Designing a minibinder against a Myxococcia thioesterase domain-containing protein

Target sequence: MDATIMSLMRPDIRLAEGGRSELRFEARPEFTIPGGSVQGGIVAVWLDMAMAVAGEGSFSTADLQLQILRPVREGPFDALGSIVREGRRIVFAEAELRAPDGTVLARGRQTAVPVAQTPAP

Starting binder sequence: VTEEEYKRGLLRYYVRRMIRAAKKHGHGDLVPKLKKFLKNMETAPPELVRSFEELASKMFSGEVDDEDEVIEAAKEIIRRQ

The two are predicted to dock like this:
């Protein structure tokens, strides 16, 4: 039984179509720091997953940027991913993490490289 | 999220990846059948759901990582209906 980031984070994948995604995450105690905020690296994982799901596994991250705009507390959280541009050699994607009331808590952006998915001669 | 919600979301995600592979490799006849399964997943026969769950699990673990192999497996699942 392989442990993977998907099985560790256990998102509720609500949408994954048309270059868009919606994932829901819980504020689990093991992801928090003293004071109850989700650790910033975990937020980065969630946003990266939302972008990866939006791309349906078609690219690998080359650069990932995170801005945490407000404390990430309480949950649940919605991570909304979008493919901004998908070229032959480069992909641009972005995501937002939102509180239940719709407040944007964090933003992510990435530059990625398409992965080869066909057997090639 | 509940275990059921997690598994259902994951199944939808991998079936969408099957659809992407089918489109990419010119299997246009498979695409409508996979989309029909997605649309009607809540009422699909349990055996059909289990078959797609098994394929999704193999894709998830990397046991099946070749898109042509994924497409052929999905075709077989559909054919047995």
């Amino acid at each position: 039984m392989d442990a993977t980031i998907m099985s560790l984070m256990r998102p509720d994948i609500r949408l994954a179509e048309g270059g868009r995604s919606e994932l829901r995450f819980e504020a689990r105690p093991e992801f928090t720091i003293p004071g109850g905020s989700v650790q910033g690296g975990i937020v980065a994982v969630w946003l990266d997953m939302a972008m990866a799901v939006a791309g349906e596994g078609s690219f690998s991250t080359a650069d990932l940027q995170l801005q945490i705009l407000r404390p990430v507390r309480e949950g649940p959280f919605d991570a909304l991913g979008s493919i901004v541009r998908e070229g032959r050699r480069i992909v641009f994607a972005e995501a937002e993490l939102r509180a239940p009331d719709g407040t944007v808590l964090a933003r992510g952006r990435q530059t990625a490289v398409p992965v080869a998915q066909t057997p090639a001669p | 999220v509940t275990e059921e919600e997690y598994k259902r979301g994951l199944l939808r995600y991998y079936v969408r990846r099957m659809i992407r592979a089918a489109k990419k490799h010119g299997h246009g006849d498979l695409v409508p059948k996979l989309k029909k399964f997605l649309k009607n997943m809540e009422t699909a026969p349990p055996e059909l759901v289990r078959s797609f769950e098994e394929l999704a699990s193999k894709m998830f673990s990397g046991e099946v990582d070749d898109e042509d192999e994924v497409i052929e497996a999905a075709k077989e699942i559909i054919r047995r209906q």

All structures and outcomes here are computed predictions, and none comes from an experiment.

Step 1. The starting binder is the first working design. It has no reliable pose, so Y6 and L10, in its first helix, have no known partners. Does Y6→K + L10→F impair binding? Result: Yes, predicted binding is impaired, and both swaps are dropped. The pose remains uncertain, leaving no contacts to explain why.

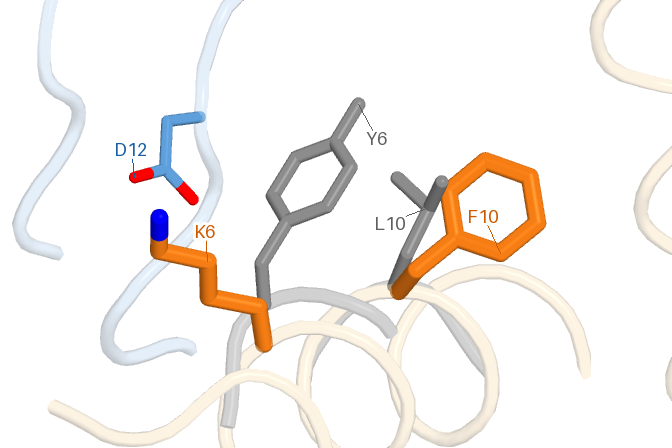
Y6→K + L10→F near target D12, with old side chains gray, new ones orange and target residues blue. Only one of the repeated predictions is pictured each time, with dashes for its possible hydrogen bonds; the text counts only contacts that most of the models share.

Step 2. V1, at the binder's N-terminus, also has no known partner. Is V1→R tolerated without loss of affinity? Result: Yes, and predicted affinity even improves, making this the working design. A credible pose appears, with R1 grazing target D12 and R14. Such light contact hardly explains the gain.

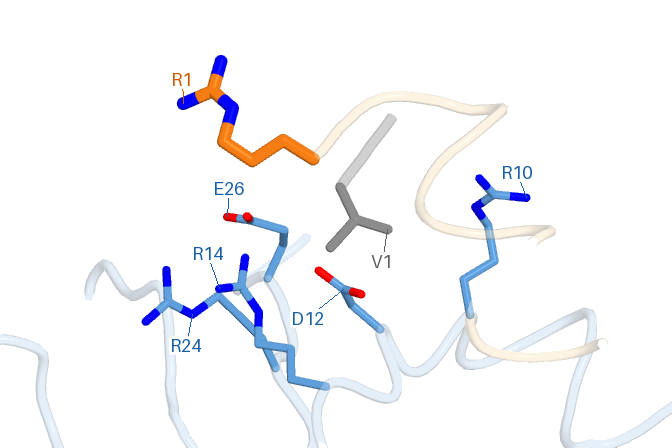
V1→R with target R10, D12, R14, R24 and E26.

Step 3. Binder Y13, in the first helix, rests against target I13, V53 and E56 and hydrogen-bonds to the backbone of G57. How does Y13→H compare with the working design? Result: It falls far short in predicted affinity. The pose becomes unreliable, perhaps because the smaller, more polar histidine covers the nonpolar I13 and V53 poorly.

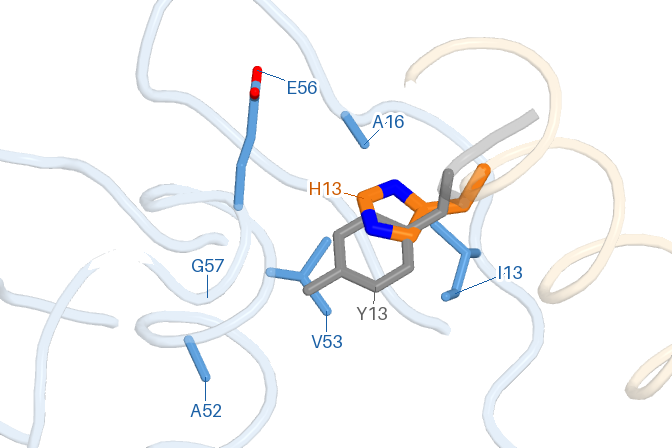
Y13→H with target I13, V53, E56 and G57.

Step 4. A helical turn beyond Y13, binder R16 lies against target A16 and E17, hydrogen-bonding to the former's backbone and forming a salt bridge with the latter. Is binding preserved with Y13→H + R16→Q? Result: No, predicted binding drops sharply. No dependable pose remains. Glutamine cannot form the salt bridge, but Y13→H alone already causes a loss this large.

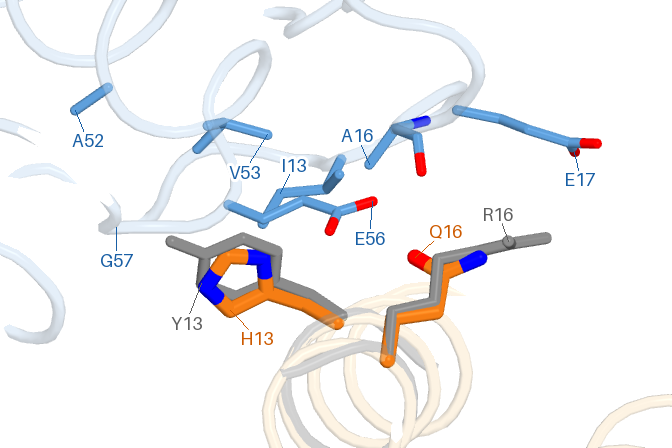
Y13→H + R16→Q with target I13, A16, E17 and V53.

Step 5. Binder F60, in the third helix, contacts target M1, M6 and S7, while Y13 covers I13 and V53. Is Y13→F + F60→W likely to strengthen binding? Result: No, the prediction is much weaker. The placement turns uncertain, and this pair cannot separate the lost hydroxyl at 13 from the added bulk at 60.

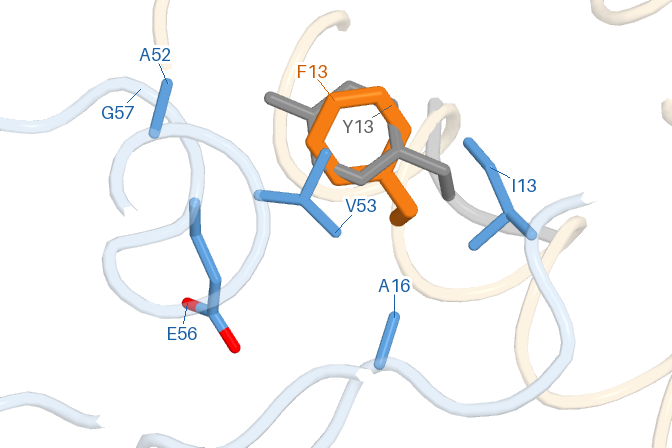
Y13→F with target I13, V53, E56 and G57.

Step 6. Binder R1 brushes target D12 and R14, and Y13 sits on the patch around V53. Does R1→Y + Y13→E impair binding? Result: Yes, severely, according to the prediction. The binder has no settled position. Glutamate probably suits neither that nonpolar patch nor the acidic target E56, though R1→Y may contribute.

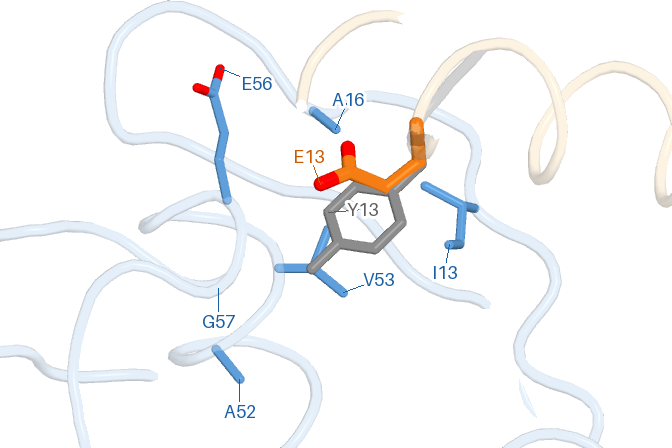
Y13→E with target I13, V53 and E56.

Step 7. Binder Y13 offers a ring for packing and a hydroxyl for bonding to target G57. Is Y13→F tolerated on its own? Result: No, much of the predicted affinity is lost, along with the pose. Only the hydroxyl is removed, so it appears to matter here, possibly through that backbone bond.

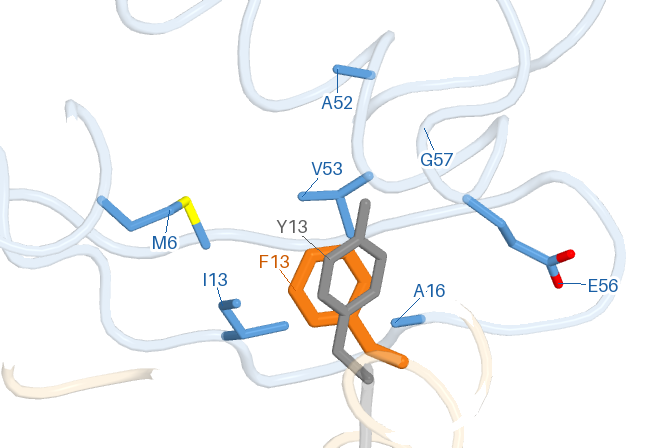
Y13→F with target M6, I13, V53 and G57.

Step 8. Binder R16 pairs with target E17, and its neighbor R17 leans on target E56. How does R16→M + R17→H compare with the working design? Result: Its predicted affinity is far lower. No convincing pose is found. Removing two positive charges beside two glutamates is a plausible cause.

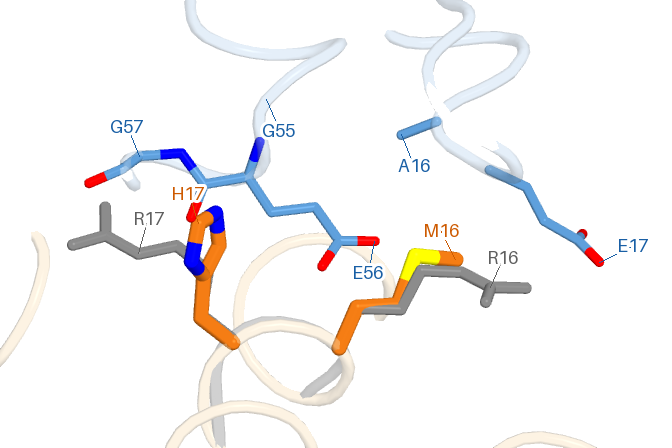
R16→M + R17→H with target A16, E17 and E56.

Step 9. The same two binder arginines face target E17 and E56. Is binding preserved with R16→Q + R17→I? Result: No, predicted binding is greatly reduced. The pose again becomes doubtful. Two different replacement pairs now suggest that this acidic surface favors positive charge, without showing which arginine matters more.

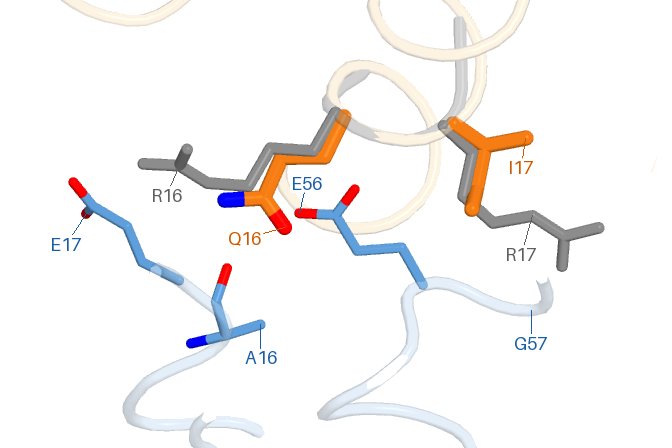
R16→Q + R17→I with target A16, E17 and E56.

Step 10. Binder F60 touches target M1, M6 and S7, whereas D68, in the fourth helix, has no lasting partner. Is F60→W + D68→L likely to strengthen binding? Result: No, it is predicted to be about neutral and is not kept. W60 touches only M6, and L68 finds no stable contact, suggesting that phenylalanine's exact fit is dispensable.

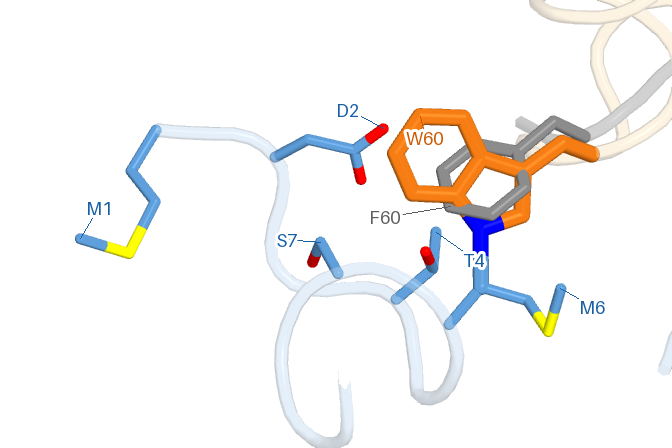
F60→W with target M1, M6 and S7.

Step 11. Binder Y6 nestles against target R10, P11 and D12, while S57, in the third helix, makes no consistent contact. Does Y6→W + S57→Q impair binding? Result: Yes, predicted binding suffers greatly. The pose is no longer trustworthy. Tryptophan may fit this stretch poorly, but its effect is not isolated.

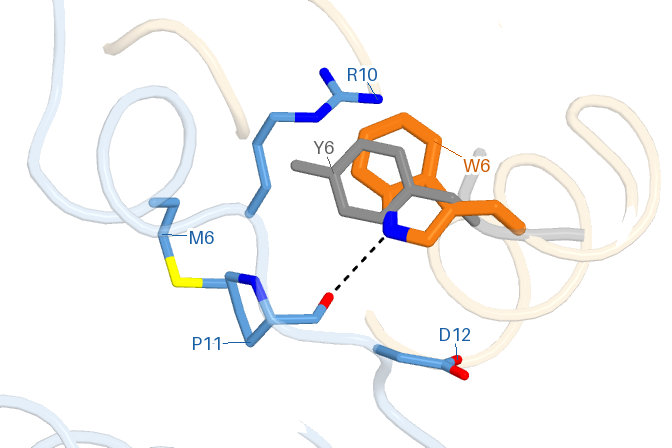
Y6→W with target M6, R10, P11 and D12.

Step 12. Binder G9, in the first helix, just reaches target I13. Is G9→T tolerated? Result: No, predicted affinity falls. The placement becomes unclear. A branched side chain may crowd the spot where glycine lets the helix approach closely.

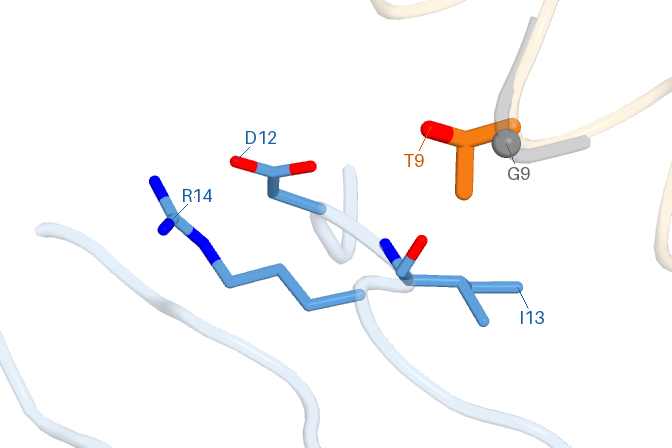
G9→T with target D12, I13 and R14.

Step 13. Binder Y13 covers target I13 and V53, and S61, in the third helix, touches target D2. How does Y13→M + S61→D compare with the working design? Result: It trails far behind in predicted affinity. No clear pose survives. Methionine lacks both ring and hydroxyl, and aspartate could repel D2, so either swap may be responsible.

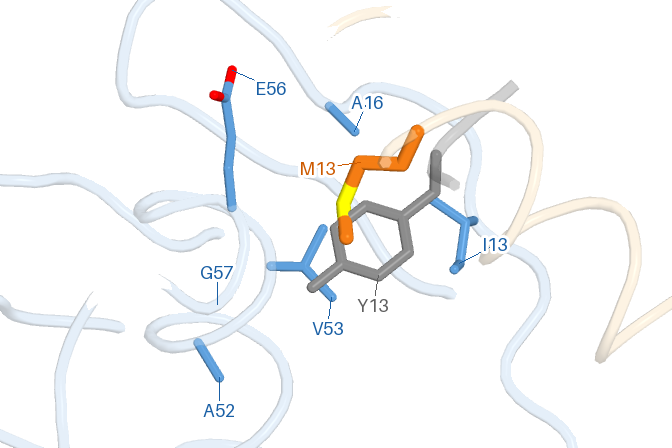
Y13→M with target I13, V53, E56 and G57.

Step 14. Binder E3, early in the first helix, forms a salt bridge with target R10, and F60 rests on target M1, M6 and S7. Is binding preserved with E3→D + F60→D? Result: It is predicted to be preserved and improved, and both swaps join the working design. D3 keeps the salt bridge, while D60 hydrogen-bonds to target T4 and contacts T4 and M6. Binder Y6 gains hydrogen bonds to the backbone of target M6 and S7, and binder L10 now meets M6. The shorter side chains may let the first helix seat better, though neither can be credited alone.

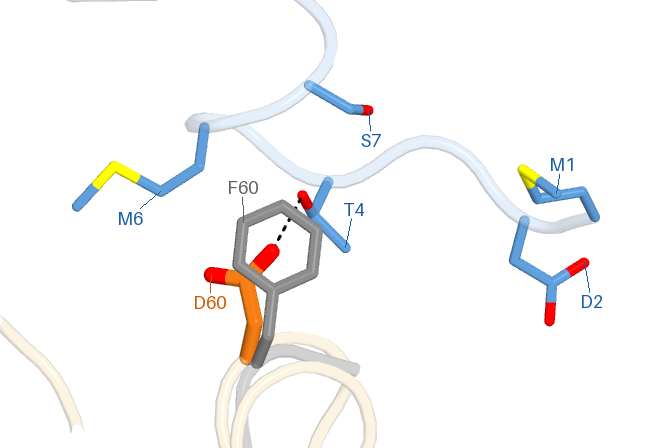
F60→D with target M1, T4, M6 and S7.

Step 15. Binder G9 skims target I13, and R20, farther along the helix, forms a salt bridge with target E56. Is G9→W + R20→Y likely to strengthen binding? Result: No, binding is expected to be much weaker. The pose cannot be assigned with confidence. Crowding at 9 would agree with G9→T, and losing the charge at 20 may add to the cost.

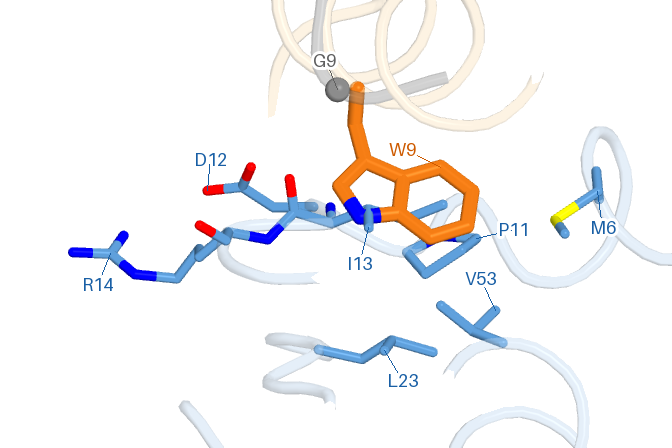
G9→W with target P11, D12, I13 and R14.

Step 16. Binder R1 now has no persistent target contact, nor does D29 in the second helix. Does R1→V + D29→E impair binding? Result: No, it improves predicted binding and becomes the working design. V1 tucks against target P11, D12, R24 and E26, and its backbone hydrogen-bonds to E26. Binder E5 also meets D12, despite their like charges, while E29 stays unengaged. The contacts point toward valine, but the swaps are not separated. Since arginine wins in step 2, the preference here seems to depend on the rest of the binder.

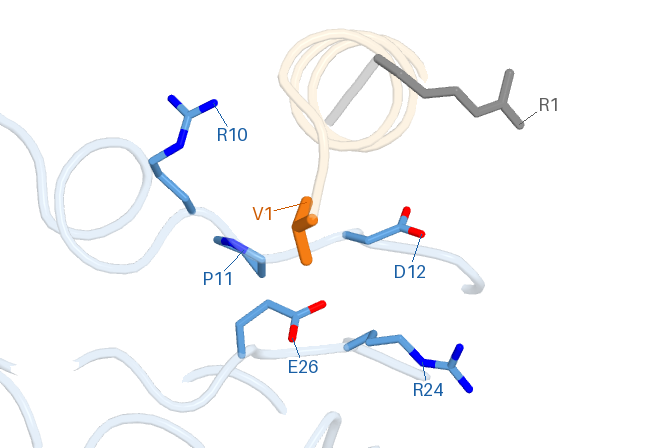
R1→V with target P11, D12, R24 and E26.

Step 17. Binder D3 pairs with target R10, and Y13 now lies on target M6, I13 and V53, without its bond to G57. Is D3→E + Y13→F tolerated? Result: No, predicted affinity drops steeply. E3 keeps the salt bridge and F13 keeps the packing, adding E56, while binder R20 loses its packing against E56. These small shifts do not explain so large a loss. The result agrees with the earlier preference for tyrosine, but the G57 bond cannot account for it here, and D3→E may share responsibility.

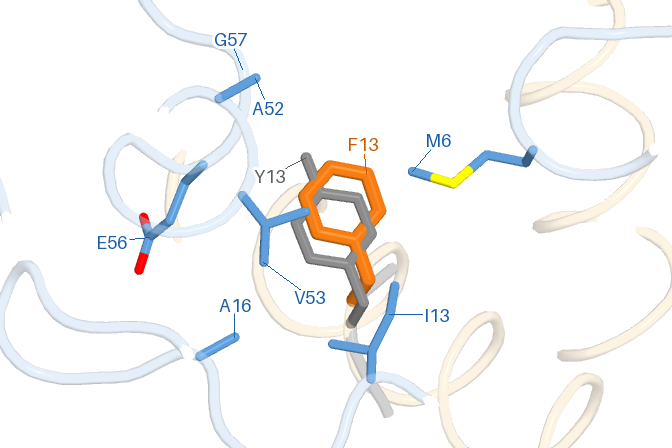
Y13→F with target M6, I13, V53 and E56.

The best design comes from step 16. It carries E3→D + D29→E + F60→D relative to the start, has a confidently modelled interface, and is predicted to bind far better.

Final binder sequence: VTDEEYKRGLLRYYVRRMIRAAKKHGHGELVPKLKKFLKNMETAPPELVRSFEELASKMDSGEVDDEDEVIEAAKEIIRRQ

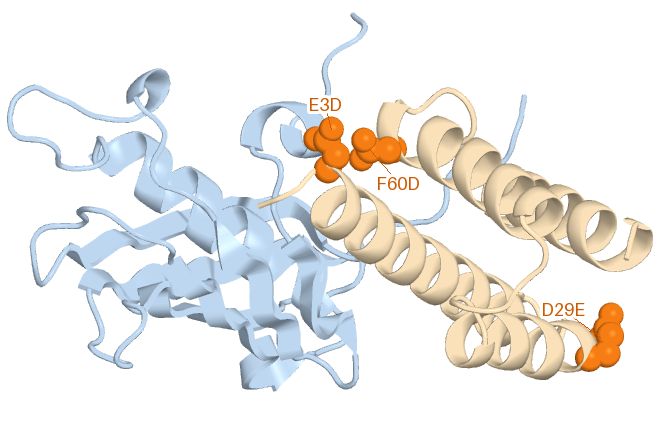
The final complex, with the target pale blue, the binder pale orange and side chains that differ from the start as orange spheres.

The predictions favor an interface carried by the binder's first helix. They want tyrosine at 13 over target M6, I13 and V53, and tyrosine at 6 to pack around target P11 and bond to the backbone of M6 and S7. Leucine at 10 adds nonpolar contact with M6, and glycine at 9 appears to allow a close approach.

Around this core, they favor matched charges: aspartate at 3 opposite target R10, and arginines at 16, 17 and 20 facing target E17, E56 and E86. At the edges, the best design uses a compact valine at 1 near target E26 and aspartate at 60 bonding to target T4.

The predictions argue most clearly against replacing binder Y13, even with phenylalanine, or enlarging G9. Evidence from paired swaps also discourages replacing Y6 or stripping the helix of its arginines.